Student: The target is a YCII-related domain-containing protein from Alphaproteobacteria: MHYALLIHEPEAESYPDGESGQAWLDILAAHTAYGQEMGAAGVFVGGAGLKRTDAATTVRVTPQGRTVHDGPYAETREQLGGLYMIDVPDLDAAIEWAKKLPIARTGSIEIRPMLPPPPQG

The starting minibinder is: MSEEDKRFIAEFEKLLAELAAFKKAGDGEGVHRAIAKASKRTKQVSNEELAAAGRRSVAEIMSQ

Structure prediction before any mutation:
């Protein structure tokens, strides 16, 4: 069963000195070790860290058409900072992995079952 | 430039070379060890401008 682990953190509070700060370097090391642990256990499908929201671009789709805006989808208390995709037997296994996921200060890990891949045609 | 600063620069260049080599080889355990060494080393030097430059160099390698 494939699950997405969606990582939300208050980016300004967690990484006050940005992607070149000590907190970011420390969390990068922790996530590298965590991803390696998933790989050794055979559960890693994919993953990526994301740049901060000031690097985001949003395309909004409405009945009137499509527009492009700088910034993330919405102003939020916690921002999406990365994701993992994992293959585990069930939700309980996904929860155990989420409990070990590195978080710098505070944050939330949303666990979402993934849709099956579309049929190869 | 202080002797501490010179020692940091020489040692950190070796850490960066290790990191780059492990990343190129796809050696995740090696990458983890190199990042952890780099993090520890930046906490040990008193020159914060050099420590920050070191952290930026790690970030640049990992962004590729």
């Amino acid at each position: 069963m494939h699950y997405a682990l969606l990582i939300h953190e208050p980016e300004a509070e967690s990484y006050p000195d940005g992607e070149s700060g000590q907190a970011w370097l420390d969390i990068l090391a922790a996530h590298t070790a965590y991803g390696q642990e998933m790989g050794a256990a055979g559960v890693f499908v994919g993953g990526a860290g994301l740049k901060r929201t000031d690097a985001a671009t949003t395309v909004r789709v409405t009945p009137q058409g499509r527009t492009v805006h700088d910034g993330p989808y919405a102003e939020t208390r916690e921002q999406l900072g990365g994701l993992y995709m994992i293959d585990v037997p069930d939700l309980d296994a996904a929860i155990e992995w989420a409990k070990k996921l590195p978080i710098a200060r505070t944050g939330s890990i949303e666990i979402r079952p993934m849709l099956p891949p579309p049929p190869q045609g | 430039m202080s002797e501490e600063d010179k020692r940091f620069i020489a040692e950190f260049e070796k850490l960066l070379a290790e990191l780059a080599a492990f990343k190129k080889a796809g050696d995740g355990e090696g990458v983890h060890r190199a990042i952890a060494k780099a993090s520890k080393r930046t906490k040990q030097v008193s020159n914060e401008e050099l420590a920050a430059a070191g952290r930026r160099s790690v970030a640049e390698i990992m962004s590729q």

All structures and binding effects here are computed predictions, not experimental measurements.

Arg55, in the binder's third helix, lies against target residues Ser20, Gly21, Gln22 and Leu25, hydrogen bonding to Gln22 and the Ser20 backbone. Is predicted binding lost with leucine in place of Arg55?

Tutor: Yes, it declines sharply, and no reliable bound pose emerges. Leucine is shorter and cannot make either hydrogen bond, which probably matters.

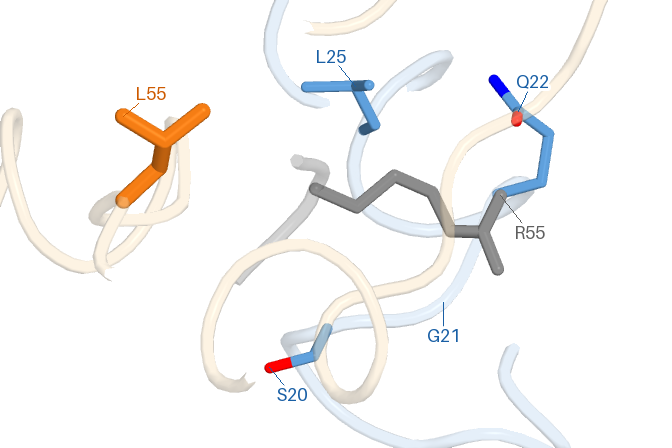
Leucine in place of Arg55, overlaid on the parent's pose near target Ser20, Gly21, Gln22 and Leu25, with the old side chain gray, the new orange and the target blue. In every panel, a dashed line is a polar contact in that particular model; the discussion ignores those that don't recur across predictions.

Student: Ser39, in the second helix, hydrogen bonds to the target's Gln22 and Asp26 and touches its Leu25. With proline in place of Ser39, is the mutant predicted to bind less well than the parent?

Tutor: Yes, far less well, with no dependable pose. Proline lacks the hydroxyl and likely distorts the helix.

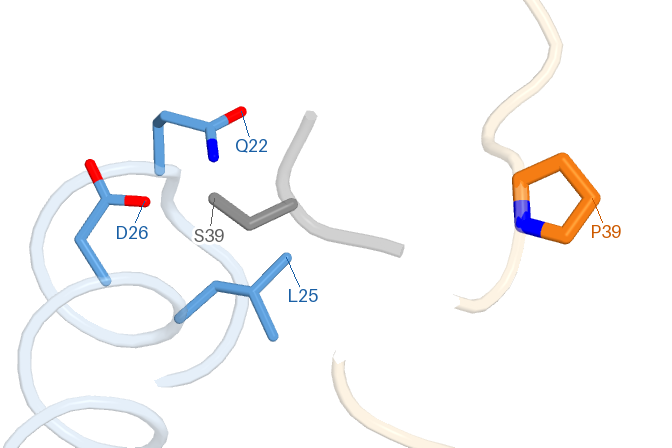
Proline in place of Ser39, overlaid on the parent's pose near target Gln22, Leu25 and Asp26.

Student: Back to the arginine that bonds to target Ser20 and Gln22. Is tryptophan in place of Arg55 a predicted stronger binder, weaker binder or no change?

Tutor: A much weaker binder, with uncertain placement. Neither leucine nor a large ring substitutes, suggesting that the site needs arginine's flexible reach and hydrogen bond donors.

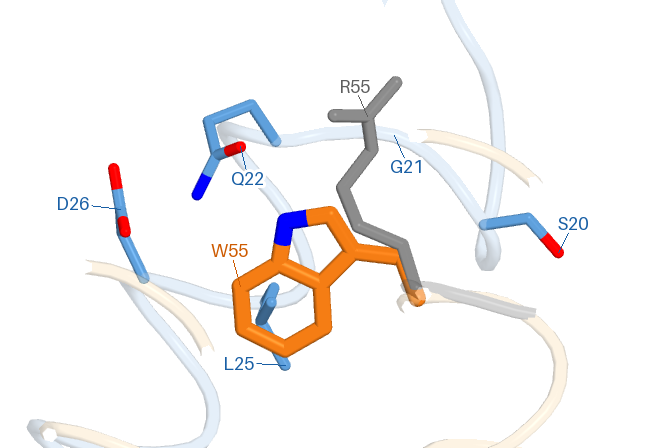
Tryptophan in place of Arg55, overlaid on the parent's pose near target Ser20, Gln22 and Leu25.

Student: Threonine in place of Ser39 keeps a hydroxyl where serine meets target Gln22 and Asp26. How is predicted binding affected?

Tutor: Negatively, and the pose becomes unreliable. A hydroxyl alone seems insufficient, perhaps because threonine's branch sits awkwardly in the helix.

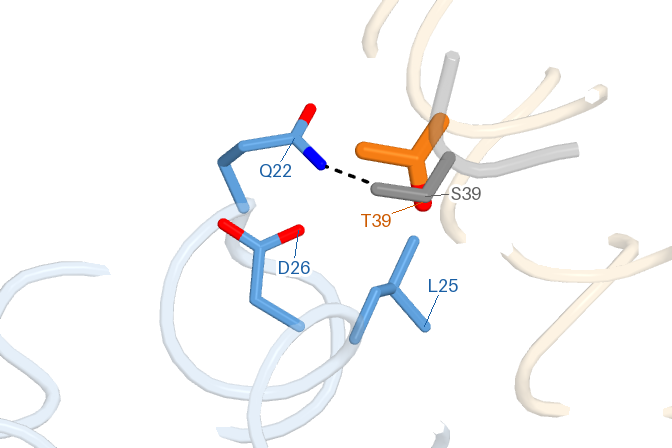
Threonine in place of Ser39, with target Gln22, Leu25 and Asp26.

Student: The binder's Thr42 also hydrogen bonds to target Gln22. Does tyrosine in place of Thr42 give better predicted affinity?

Tutor: No, far poorer, with no convincing complex. Tyrosine's hydroxyl probably lies too far out to keep that bond.

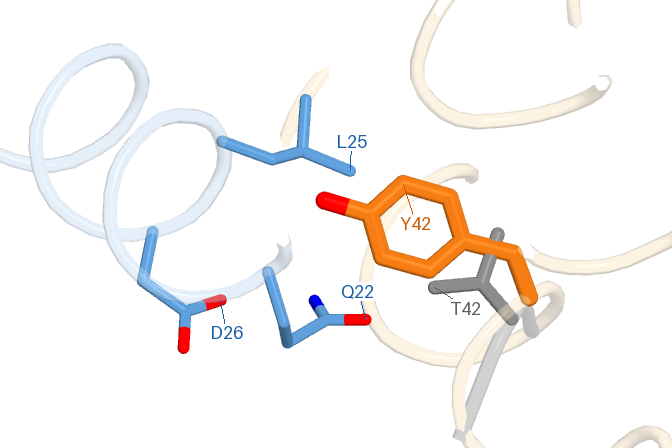
Tyrosine in place of Thr42, overlaid on the parent's pose near target Gln22, Leu25 and Asp26.

Student: Arg56 rests against the target's Ser20. Does leucine in place of Arg56 enhance modelled binding?

Tutor: No, it greatly reduces it and leaves the pose in doubt. So modest a contact hardly explains that, though this target loop may prefer a polar neighbor.

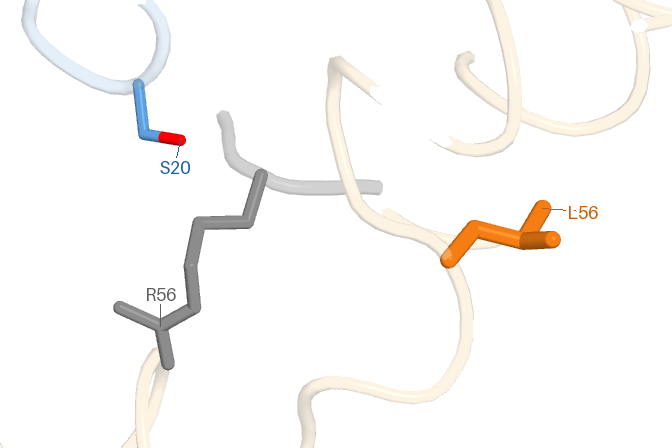
Leucine in place of Arg56, overlaid on the parent's pose near target Ser20.

Student: Lys43 touches the target's Gln22 and forms a salt bridge with its Asp26. Is predicted binding lost with leucine in place of Lys43?

Tutor: Yes, it falls steeply, with no trustworthy pose. The likely cause is leaving the acidic Asp26 without its positive partner.

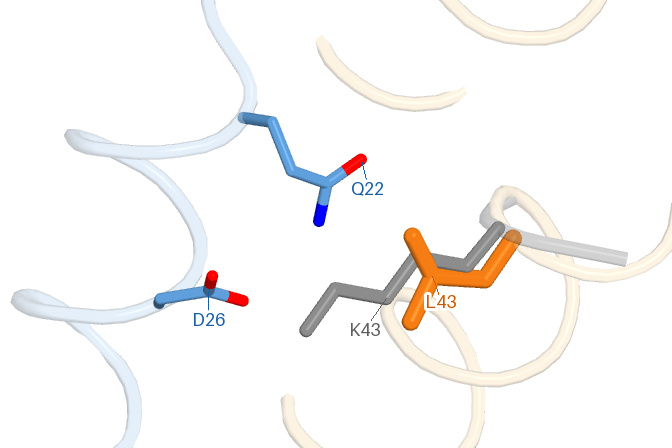
Leucine in place of Lys43, overlaid on the parent's pose near target Gln22 and Asp26.

Student: Val58 packs against target Leu25. With threonine in place of Val58, is the mutant expected to bind less well?

Tutor: Yes, much less well, and it finds no clear pose. The shapes are similar, so the trouble is probably a polar hydroxyl facing a greasy leucine.

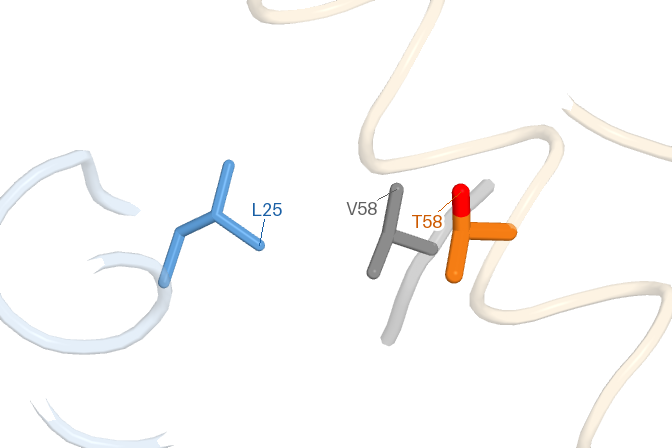
Threonine in place of Val58, overlaid on the parent's pose near target Leu25.

Student: Ala38, in the second helix, only grazes target Leu25. Where do the predictions sort glycine in place of Ala38: stronger, weaker or unchanged?

Tutor: Far weaker, without a settled pose. Little target contact is at stake, so glycine may instead loosen the helix or the binder's own packing.

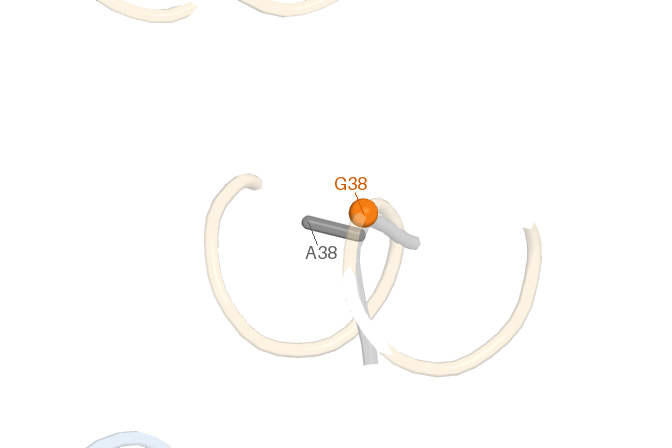
Glycine in place of Ala38, overlaid on the parent's pose.

Student: At that same position on the edge of target Leu25, how does methionine in place of Ala38 affect predicted binding?

Tutor: Very positively, and this mutant becomes the parent. Methionine still just brushes Leu25, but the binder's His32 gains hydrogen bonds to target Thr32 and the backbones of target Ala29 and Ala33, while the binder's Ser39 loses one to Gln22. The benefit looks indirect, perhaps from better internal packing that positions the helix.

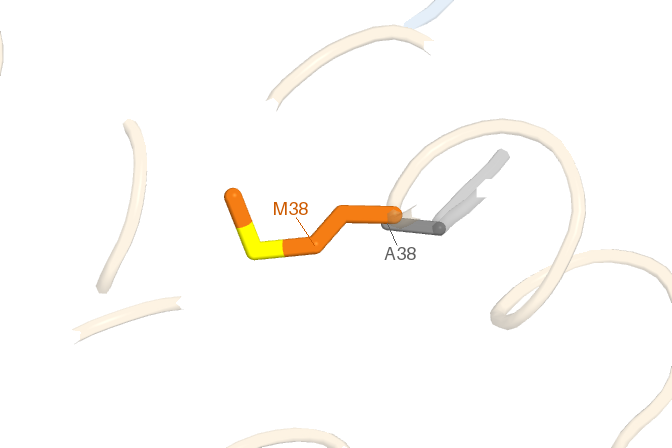
Methionine in place of Ala38.

Student: Ser46, in a binder loop, has no lasting contact with the target. Does lysine in place of Ser46 give better predicted affinity?

Tutor: Yes, better affinity, so Lys46 joins Met38 in the parent. Lysine makes no lasting contact either, so the contacts leave this gain unexplained.

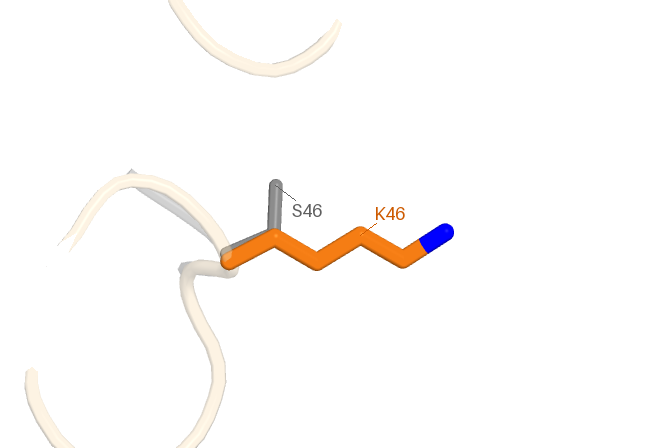
Lysine in place of Ser46.

Student: The binder's His32 packs against target Thr32 and Ala33, hydrogen bonding to that threonine and the backbone of target Ala29. Does arginine in place of His32 enhance predicted binding?

Tutor: No, it reduces it greatly. Arginine touches the target's Thr32, Ala33 and Gln36 but makes neither bond. The binder's Val58 also leaves target Trp24, and its Ser63 lets go of target Lys51. Histidine's compact ring probably places its nitrogens better.

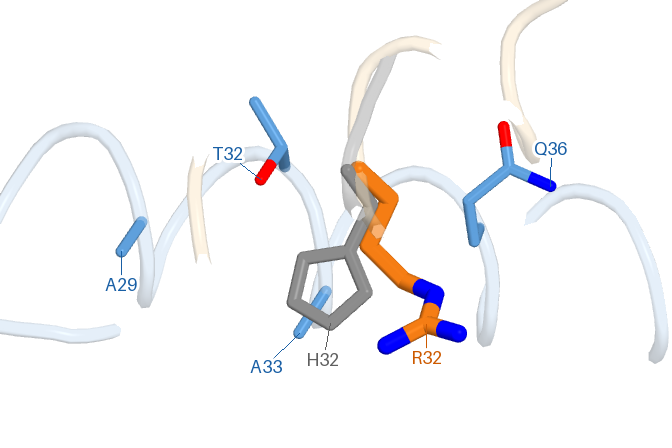
Arginine in place of His32, with target Ala29, Thr32, Ala33 and Gln36.

Student: Returning to the lysine paired with target Asp26, is predicted binding lost with glutamine in place of Lys43?

Tutor: Yes, it drops heavily, and no credible pose remains. Glutamine is polar but neutral, which points to charge as the requirement.

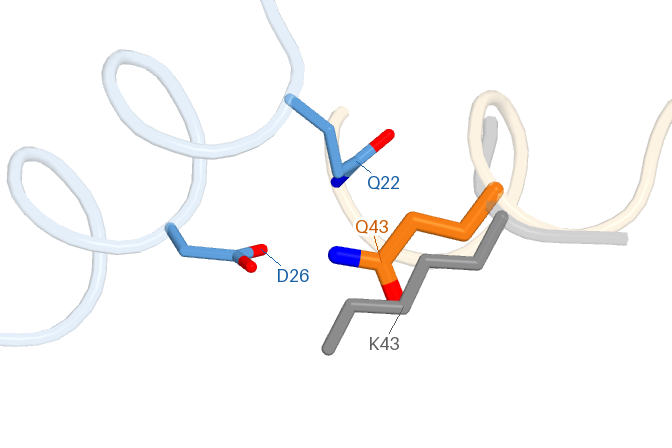
Glutamine in place of Lys43, overlaid on the parent's pose near target Gln22 and Asp26.

Student: And with arginine in place of Lys43, facing the same Gln22 and Asp26, is the mutant predicted to bind less well?

Tutor: No, about as well. It keeps the salt bridge and Gln22 packing and adds a backbone hydrogen bond to Gln22, though the binder's Val58 loses target Trp24. Either positive residue seems to serve, and the parent keeps lysine.

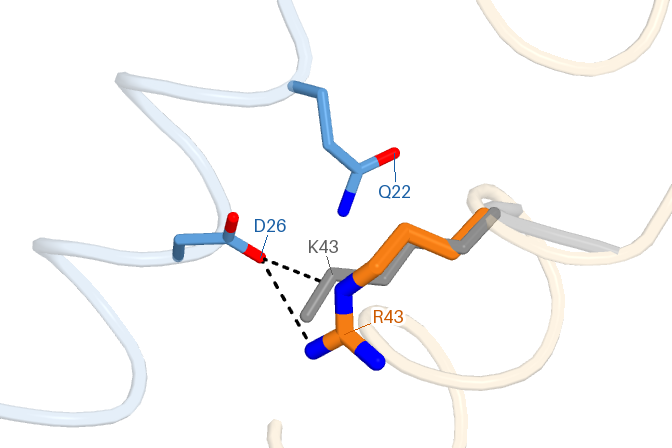
Arginine in place of Lys43, with target Gln22 and Asp26.

Student: Met38 only skims target Leu25. Would you sort isoleucine in place of Met38 as stronger, weaker or unchanged?

Tutor: Weaker, by prediction. Isoleucine also just skims Leu25, and the binder's Ser39 regains its bond to target Gln22, so the contacts don't explain the loss. A long, unbranched chain may fit the binder better.

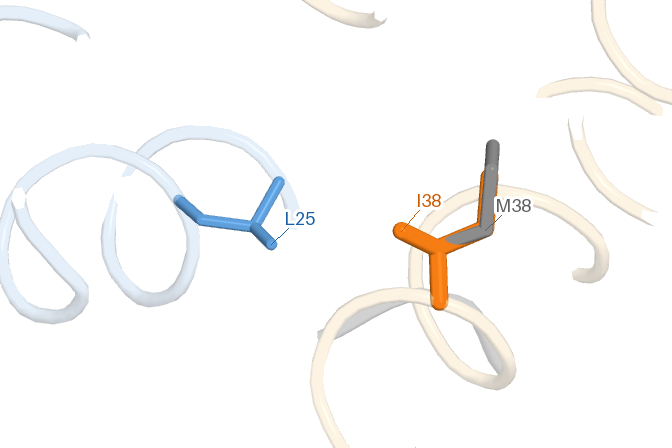
Isoleucine in place of Met38, with target Leu25.

Student: Thr42 still hydrogen bonds to target Gln22. How is modelled binding affected by histidine in place of Thr42?

Tutor: Very negatively, with no secure pose. Like tyrosine, histidine can hydrogen bond, so the rings are probably too bulky or misaligned here.

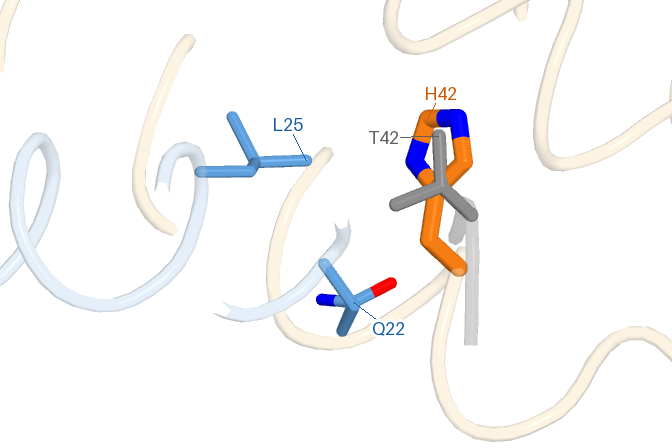
Histidine in place of Thr42, with target Gln22 and Leu25.

Student: Ser39 now touches target Leu25, bonds to Asp26 and has a backbone hydrogen bond with Gln22. Does histidine in place of Ser39 give better predicted affinity?

Tutor: No, poorer. Histidine bonds to Asp26 and packs against target Leu25, Asp26 and Ala29, while the binder's His32 reaches target Gln36. But the binder's Glu29, Thr42 and Arg56 lose hydrogen bonds to target Gln36, Gln22 and Ser20, respectively. The larger ring probably shifts the binder.

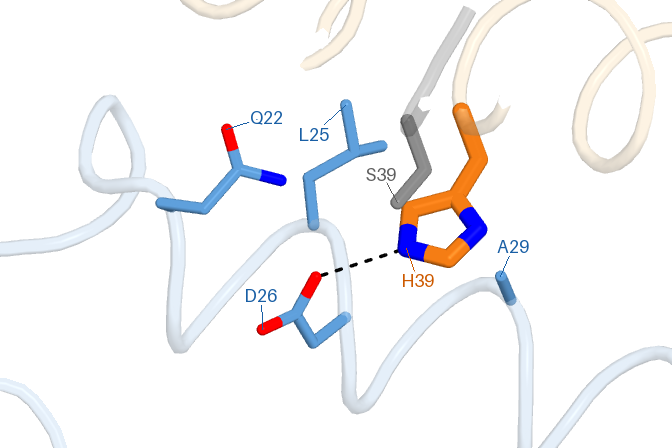
Histidine in place of Ser39, with target Gln22, Leu25, Asp26 and Ala29.

Student: Ser63, near the binder's end, hydrogen bonds to target Lys51. Does threonine in place of Ser63 enhance predicted binding?

Tutor: No, it reduces it. Threonine settles against target Trp24 instead, and the binder's Val58 loses that tryptophan. The extra methyl may redirect the helix end.

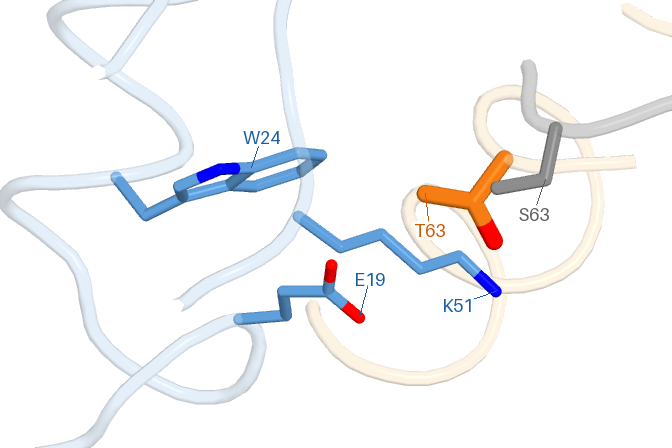
Threonine in place of Ser63, with target Glu19, Trp24 and Lys51.

Student: Ala59 sits against the target's Glu19 and Trp24. Is predicted binding lost with valine in place of Ala59?

Tutor: Yes, it declines sharply. Valine keeps only Glu19, and the binder's Arg56, Val58 and Ser63 lose their bond to Ser20, packing with Trp24 and bond to Lys51, respectively. Its bulk likely pries the third helix away.

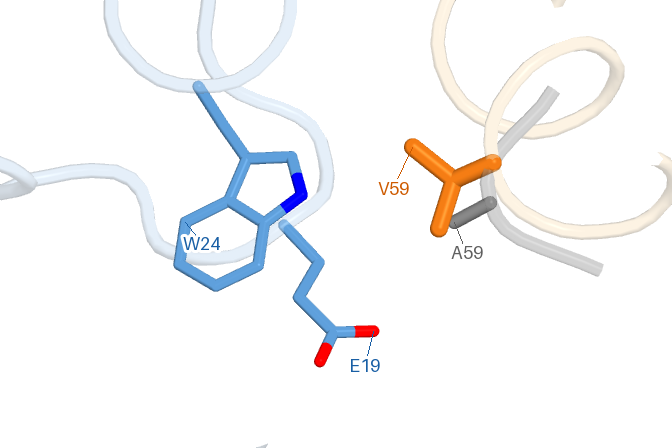
Valine in place of Ala59, with target Glu19 and Trp24.

Student: Which design is best overall?

Tutor: The one carrying Met38 and Lys46, predicted to bind far better than the start, with a confidently modelled interface: MSEEDKRFIAEFEKLLAELAAFKKAGDGEGVHRAIAKMSKRTKQVKNEELAAAGRRSVAEIMSQ

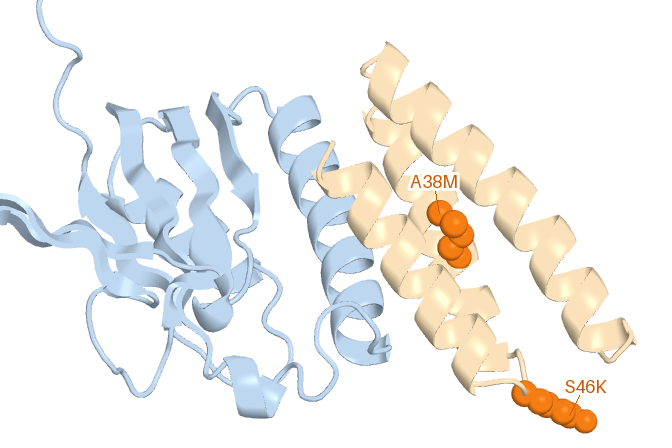
The final complex, with the target pale blue, the binder pale orange and the changed side chains as orange spheres.

Student: What does this target want from a binder?

Tutor: The predictions favor two helices gripping the target from Glu19 to Gln36. On the binder's second helix, they favor histidine at 32 for hydrogen bonds, small polar Ser39 and Thr42 near target Gln22 and Asp26, and a positive charge at 43. The binder's Glu29 backbone and Ile35 also make contacts, though neither position is varied.

On the third helix, they favor arginines at 55 and 56 by target Ser20, nonpolar Val58 against target Trp24 and Leu25, a small Ala59, and Ser63 for target Lys51. Methionine at 38 and lysine at 46 appear to help with little or no direct contact.

They disfavor neutralizing the binder's charged contacts, adding bulk or branching at 39, 42, 59 or 63, making 58 polar, and putting glycine or proline into the second helix.